The target was the protein component of ribonuclease P from Bacillota: MQFKNGIGLKKNQDFKNVYSKGKSHANRLLVIYVLKNKLATNRVGFSVSKKVGNSVVRNRVRRLMRESFRLNCCNICSGYDIIFISRVAAKDADYASIEKAMKSLFKKAAIEIGRSKSDAKPSKQAAH

The starting binder was an antibody Fv with heavy and light variable domains: VH: QVQLVQSGAEVKKPGASVKVSCKASGYDIDDGTINWMRQAPGQGLEWMGWILVLIEFTTYADKFQGRVTFTLDTSISTAYMELSRLRSDDTAVYYCARILLVHDYFDYWGQGTLVTVSS VL: DVVMTQSPLSLPVTLGQPASISCRSSQSLLDDDGDDLVHWYLQKPGQSPQLLIYLASNRYSGVPDRFSGSGSGTDFTLKISRVEAEDVGVYYCMQTAKAYITFGQGTKLEIK

Co-folded model of the target and the binder:
């Protein structure tokens, strides 16, 4: 699926690279992984845990995440490979909840237009 | 009280397979990866790969690709590593360790499982 | 794969004296956010490894302040300001900057 500010991640190697080398952030509903790429655009993938439910439930949650990204991706910087993973609590989430969670992760990951990395704490530093 | 408890020592013949378990307690196993390492007698640590538990996404080191499989039974908070077509140079202590979400390091390790491969 | 090279591989030290262990990587371990993705572990005799230092210089919870880490890019150092008997074991550096995790060869610290 094509997005105004990016394209979908397709290759298993691209997912492996993002999970291995990317920075992660989380909230109650979603996990985000972000890795800088060498492209002019963003690439995005969506994963849903089998624990969310059957294929109907998982496809609904995936569509909500995809739609939220589509409607909000013009507010984020280019040049990132991005993966969203739904957590189990997203099973019954409506669009508004998914959108709020996703926008919060854009802020945590410091990928919003006009934000510098000095404004956000890196997720890969250990808690004290 | 985070704990990773591994299954007991195994003795195997060349050509067999071994399956080592790693049971997590004190945290939600979905919150990160389980990594597998091994250490041959008198040797250093070698990373075999990881599984991102929440979505069961696996990464295997090239050396083990095609011989190792990581699986899960999250209903009992347990990860498994299966190594097939064993050789004598697979004799080692096998460790599981976690990387929690938002971290980059192993903070907790299992106690290790000795696998001996001999004719 | 990133090659992690430790020096020395054997380190006999007198109790109470300082110790220093070097780790060099074949590639830069500095990420785009300015973090060096290298970590130090101690494996005491008969035990699983335990974390000492993460992200090159941060002491993990419960690790004594005589342990310190420094360096950036490709060159990293673990220092023990005053070696104690409980510090005996094998020290490993480990990188998580690339898709595959790799360890140094290990440095065996012994009391002479």
């Amino acid at each position: 699926m094509q997005f105004k500010n990016g394209i979908g991640l397709k290759k298993n190697q691209d997912f492996k690279n993002v999970y291995s080398k990317g920075k992660s952030h989380a909230n109650r509903l979603l996990v985000i992984y972000v890795l800088k790429n060498k492209l002019a655009t963003n690439r995005v993938g969506f994963s849903v845990s089998k624990k969310v439910g059957n294929s109907v439930v998982r496809n609904r949650v995936r569509r909500l995440m995809r739609e939220s990204f589509r409607l909000n991706c013009c507010n984020i910087c280019s040049g990132y490979d991005i993966i969203f993973i739904s957590r189990v609590a997203a099973k019954d989430a409506d669009y508004a909840s998914i959108e709020k969670a996703m926008k919060s992760l854009f802020k945590k990951a410091a990928i919003e237009i006009g934000r510098s990395k000095s404004d956000a704490k890196p997720s890969k530093q250990a808690a004290h | 009280q985070v704990q990773l408890v591994q299954s007991g020592a195994e003795v195997k013949k060349p050509g067999a397979s071994v399956k080592v378990s790693c049971k997590a307690s004190g945290y939600d196993i979905d919150d990160g990866t389980i990594n597998w390492m091994r250490q041959a007698p008198g040797q250093g640590l070698e990373w075999m790969g990881w599984i991102l538990v929440l979505i069961e996404f696996t990464t295997y080191a090239d050396k083990f690709q095609g011989r190792v499989t990581f699986t899960l039974d999250t209903s009992i908070s347990t990860a498994y590593m299966e190594l097939s077509r064993l050789r004598s140079d697979d004799t080692a202590v096998y460790y599981c360790a976690r990387i929690l979400l938002v971290h980059d390091y192993f903070d907790y390790w299992g106690q290790g499982t000795l696998v001996t491969v001999s004719s | 794969d990133v090659v992690m090279t430790q020096s020395p591989l054997s380190l006999p030290v007198t109790l109470g004296q300082p110790a220093s262990i070097s780790c060099r990587s074949s590639q830069s371990l500095l990420d785009d956010d300015g973090d060096d993705l290298v970590h130090w572990y101690l494996q005491k005799p008969g035990q699983s490894p335990q974390l000492l230092i993460y992200l090159a210089s941060n002491r993990y919870s419960g690790v004594p302040d005589r342990f310190s880490g420094s360096g950036s890019g490709t060159d990293f150092t673990l220092k023990i300001s005053r070696v104690e008997a409980e510090d005996v074991g094998v020290y490993y550096c480990m990188q998580t900057a690339k898709a595959y995790i790799t360890f140094g060869q290990g440095t065996k610290l012994e009391i002479k």

The site centred on target strands carrying Ser24, Val31, Tyr33 and Ile85, together with Tyr19 on a helix. Hydrophobic residues of heavy CDR-H2 and CDR-H3 lay against this surface, while binder aspartates paired with target Lys23, Lys51, Arg87 and Lys124. Residues are numbered sequentially along each chain, not by an antibody scheme. All structures and binding effects described here were computed, and none was measured.

The first candidate, heavy p.Asp30Lys, ranked far lower than the start. In CDR-H1, Asp30 had rested against target Lys51 and formed a salt bridge with it. The variant could not be placed reliably on the target, so repulsion between the two lysines is only an inference. The start remained the working design.

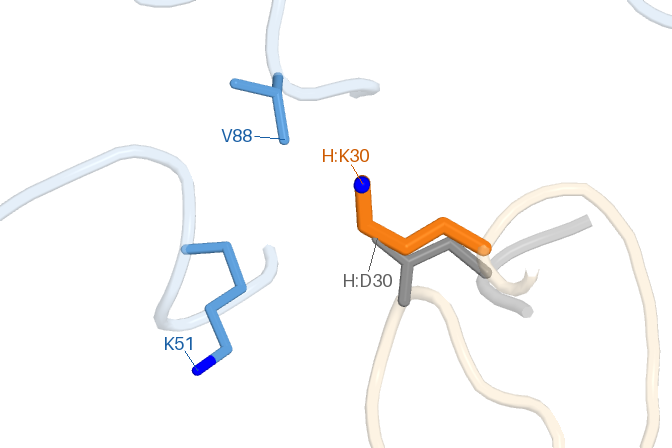
Heavy p.Asp30Lys is shown near target Lys51 and Val88, with the old side chain gray, the new one orange and target residues blue. Dashes in these pictures mark polar contacts in a single prediction; the text follows the consensus of the predictions, so the two can differ.

Heavy p.Asp30Arg + light p.Arg59Gln came out behind in the prediction. Heavy Arg30 only grazed target Lys51 and Val88, the salt bridge was gone, and heavy Thr74 stopped packing against Lys51. Light position 59, in CDR-L2, had no stable contact in either form, so the lost charge pair was the likelier cause.

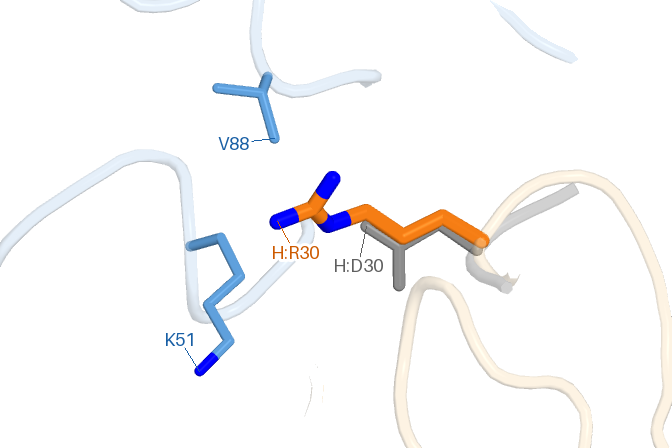
Heavy p.Asp30Arg is shown with target Lys51 and Val88.

With heavy p.Asp30Trp + heavy p.Tyr105Phe, the design ranked much lower. Tryptophan still lay against target Lys51 but could not pair with its charge, and heavy Thr74 lost its hold on that lysine. Position 105 in CDR-H3 made no lasting contact before or after. All the replacements of heavy Asp30 thus pointed to a need for negative charge there.

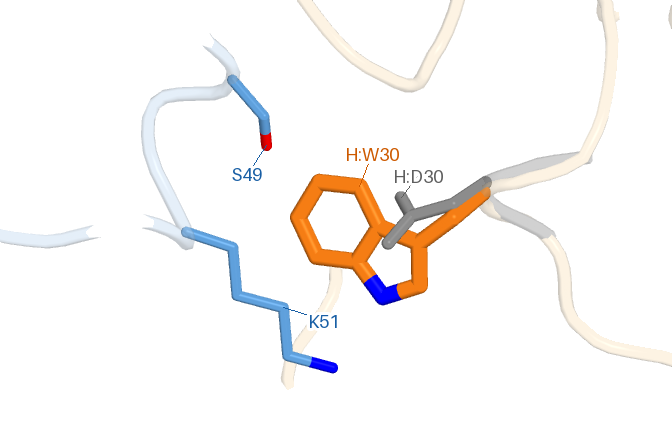
Heavy p.Asp30Trp appears beside target Ser49 and Lys51.

Heavy p.Leu101Phe ranked higher and became the working design. This CDR-H3 leucine had reached only target Val31, whereas phenylalanine also covered Ser24, Ala26 and Tyr33. Its backbone took over a hydrogen bond to Ser24 from heavy Val102. Heavy Leu52 gained contact with target Tyr33, although heavy Phe57 left target Asn12. The broad ring probably filled this largely nonpolar patch more completely.

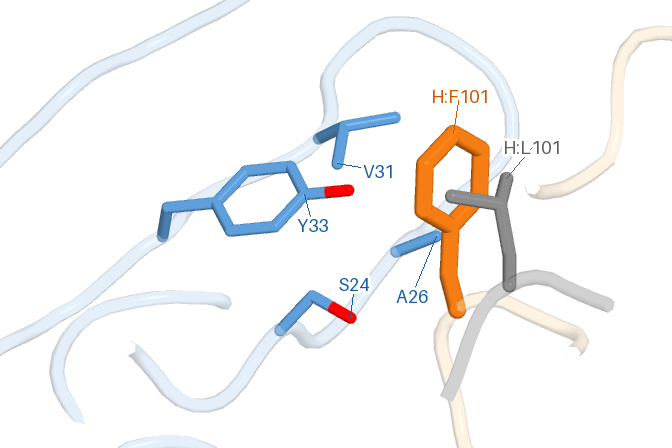
Heavy p.Leu101Phe is drawn among target Ser24, Ala26, Val31 and Tyr33.

Next, heavy p.Asp104Lys came out ahead in the prediction and was carried forward. In CDR-H3, Asp104 had paired with target Lys124 at the start but had no steady partner in the working design. Lysine formed a hydrogen bond to the backbone of target Ser20, and backbone bonding to target Ser24 returned from heavy Phe101 to Val102. A long side chain able to donate to a carbonyl oxygen plausibly suited this spot better than a short acid.

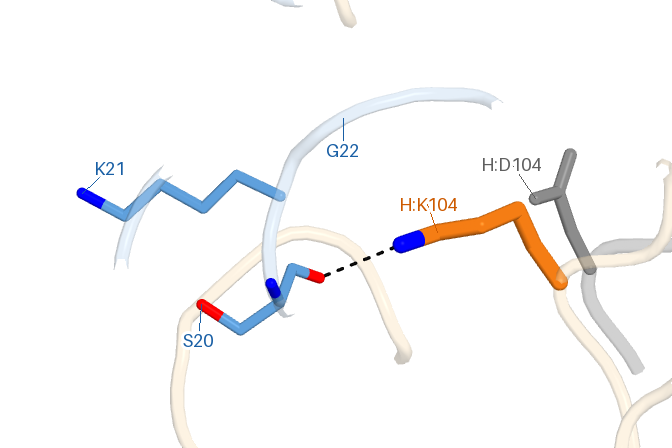
Heavy p.Asp104Lys is shown with target Ser20, Lys21 and Gly22.

Light p.Tyr60Asn + light p.Lys98Gln left the ranking about the same and was not kept. In CDR-L2, Tyr60 had touched target Ala127 and His128 and bonded to the latter's backbone, while asparagine held no stable contact. Position 98 in CDR-L3 merely brushed target Ser20 and Lys21 either way. Contacts with the very end of the target apparently counted for little.

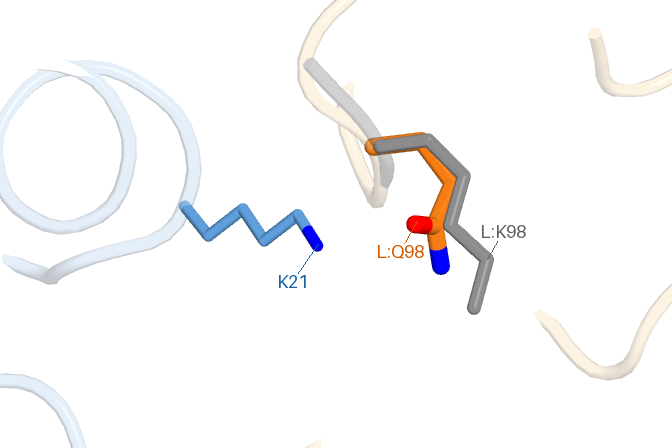
Light p.Lys98Gln appears next to target Lys21.

Light p.Asp36Asn ranked about level with the working design, which stayed as it was. Neither side chain at this CDR-L1 position engaged the target steadily, so removing the charge broke no evident interaction.

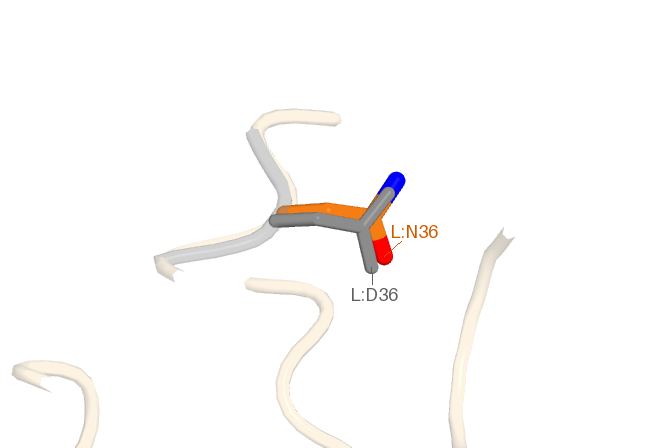
Light p.Asp36Asn is shown with no target residue near enough to draw.

The candidate heavy p.Ile55Arg + heavy p.Asp107Leu fell far behind in the prediction. In CDR-H2, Ile55 had nestled against target Tyr19, Ser47 and Ile85, but arginine met Phe15 instead and the binder shifted. The salt bridge from heavy Asp30 was lost, as was the packing of heavy Trp50 on target Tyr19 and of heavy Leu52 on target Tyr33. A long, charged residue probably fitted this hydrophobic patch poorly. Position 107 in CDR-H3 had no steady contact, though an indirect effect could not be excluded.

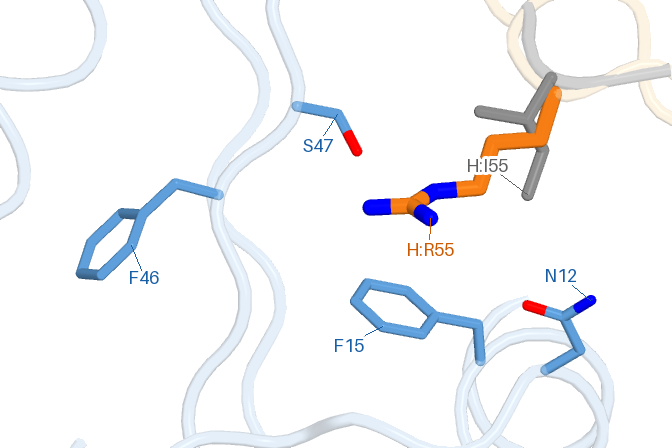
Heavy p.Ile55Arg is shown with target Asn12, Phe15, Phe46 and Ser47, the old binder laid onto the new pose.

Heavy p.Leu52Ile ranked far lower. Leucine in CDR-H2 had spanned target Tyr19 and Tyr33, while isoleucine kept only Tyr19. Heavy Ile55 also left target Ser47, and backbone bonding to target Ser24 moved from heavy Val102 to Phe101. The two isomers are similarly hydrophobic, so the likely problem was shape, since isoleucine branches closer to the backbone.

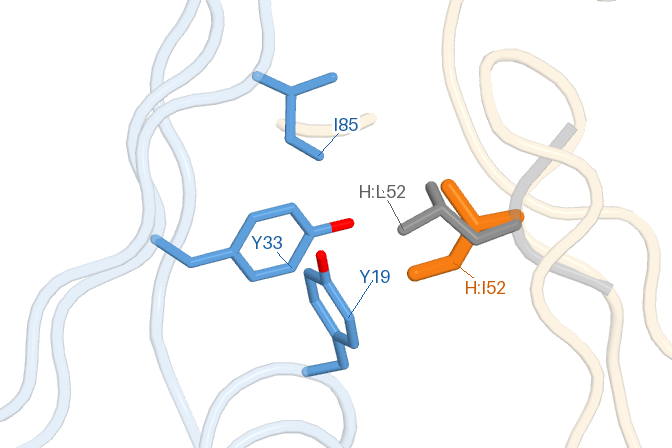
Heavy p.Leu52Ile is drawn with target Tyr19, Tyr33 and Ile85.

Heavy p.Val102Gly + light p.Asp32Pro came out ahead in the prediction, and both substitutions entered the working design. In CDR-H3, Gly102 preserved valine's backbone hydrogen bonds to target Ser24. In CDR-L1, Pro32 still leaned on target Lys36 but lacked the aspartate's backbone bond to target Lys117. These contacts did not explain the gain. Glycine may have eased one loop, or proline stiffened the other, but neither was tested alone.

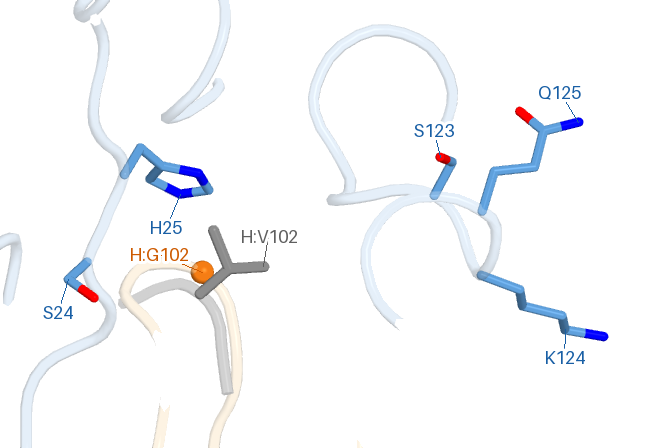
Heavy p.Val102Gly appears with target Ser24, His25, Ser123, Lys124 and Gln125.

Light p.Ser61His made essentially no difference to the ranking and was set aside. This CDR-L2 position had no persistent target contact with either residue. Heavy Phe101 lost its packing against target Ser24, at no apparent cost.

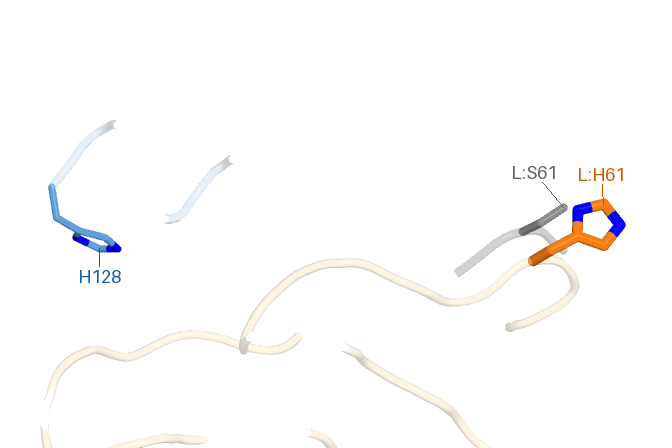
Light p.Ser61His is shown near target His128.

Light p.Lys98Ser roughly tied with the working design and was not adopted. Serine, like lysine, only skimmed target Ser20 and Lys21, which suggested a tolerant edge position. Light Asp33 gained contact with target Lys117 without evident benefit.

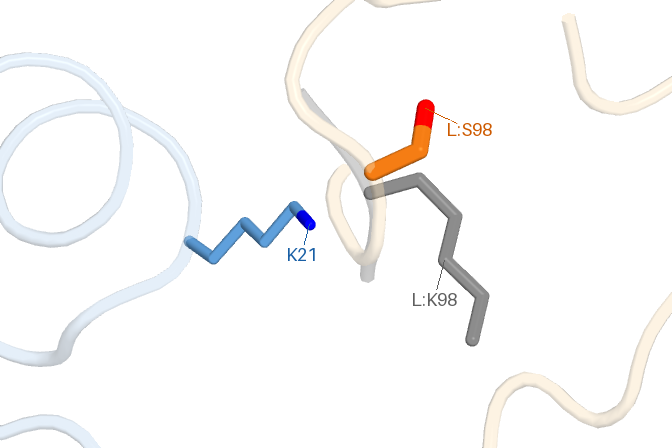
Light p.Lys98Ser is drawn beside target Lys21.

Combining light p.Asp36Asn + light p.Lys98Ser again gave about the same rank, leaving the working design unchanged. Light position 36 still lacked a steady partner and position 98 remained marginal, so substitutions that were neutral separately were also neutral together.

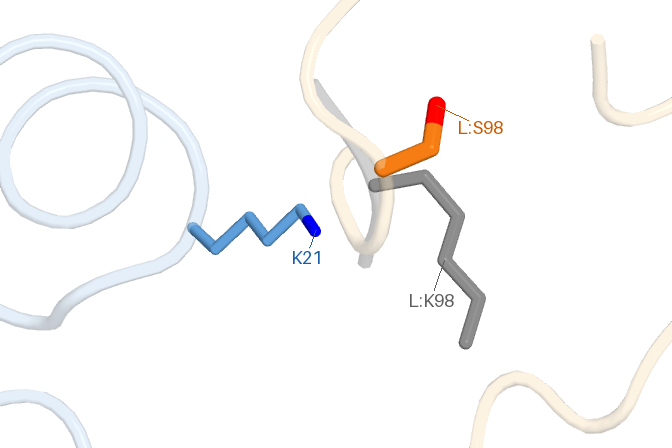
Light p.Lys98Ser, from the paired substitutions, is shown with target Lys21.

For light p.Asp33Leu, the prediction was about even, and the aspartate was retained. Its salt bridge from CDR-L1 to target Lys23 gave way to a glancing contact. Light Asp31 and Asp35 also paired with that lysine, which may have made this bridge dispensable.

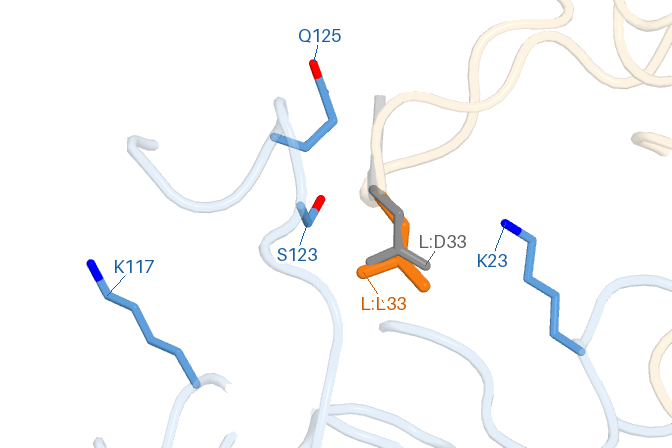
Light p.Asp33Leu appears with target Lys23, Lys117, Ser123 and Gln125.

Heavy p.Leu52Asp + heavy p.Phe101Leu ranked far below the working design. Leu52 had lain against target Tyr19 and Tyr33, and Phe101 against Ser24, Ala26, Val31 and Tyr33, but no trustworthy arrangement emerged for the variant. One substitution put a charge at a hydrophobic position and the other undid an earlier gain, so both could have contributed.

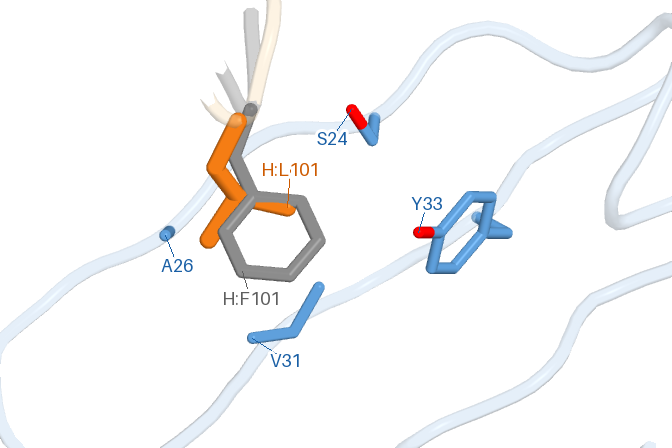
Heavy p.Phe101Leu is shown with target Ser24, Ala26, Val31 and Tyr33.

The best design overall carried heavy p.Leu101Phe + heavy p.Val102Gly + heavy p.Asp104Lys + light p.Asp32Pro. It ranked far higher than the start, and its interface was predicted with confidence.

Its sequence was: VH: QVQLVQSGAEVKKPGASVKVSCKASGYDIDDGTINWMRQAPGQGLEWMGWILVLIEFTTYADKFQGRVTFTLDTSISTAYMELSRLRSDDTAVYYCARILFGHKYFDYWGQGTLVTVSS VL: DVVMTQSPLSLPVTLGQPASISCRSSQSLLDPDGDDLVHWYLQKPGQSPQLLIYLASNRYSGVPDRFSGSGSGTDFTLKISRVEAEDVGVYYCMQTAKAYITFGQGTKLEIK

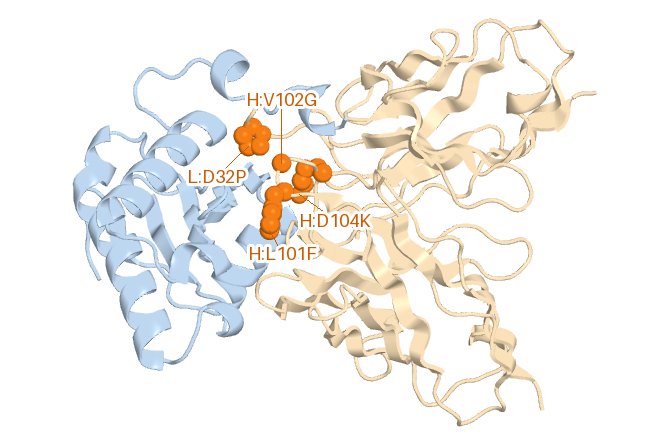
The final complex is shown with the target pale blue, the binder pale orange and side chains that differ from the start as orange spheres.

Against this target, the predictions favored a closely fitted hydrophobic centre on the heavy chain: leucine at 52 against target Tyr19 and Tyr33, isoleucine at 55 against Tyr19 and Ile85, and phenylalanine at 101 over Ala26, Val31 and Tyr33. Around it, they favored an acid at heavy 30 for target Lys51, a lysine at heavy 104 reaching the backbone of target Ser20 and Gly22, and CDR-H3 backbone bonding to target Ser24. Heavy Gly102 and light Pro32 were supported only as a pair. Acidic CDR-L1 residues faced target Lys23, though light Asp33 could be spared, and light positions 36, 60, 61 and 98 tolerated the substitutions tried. The predictions argued against positive or bulky neutral residues at heavy 30, against isoleucine at heavy 52 and, on the evidence of paired substitutions, against charge at heavy 52 or 55.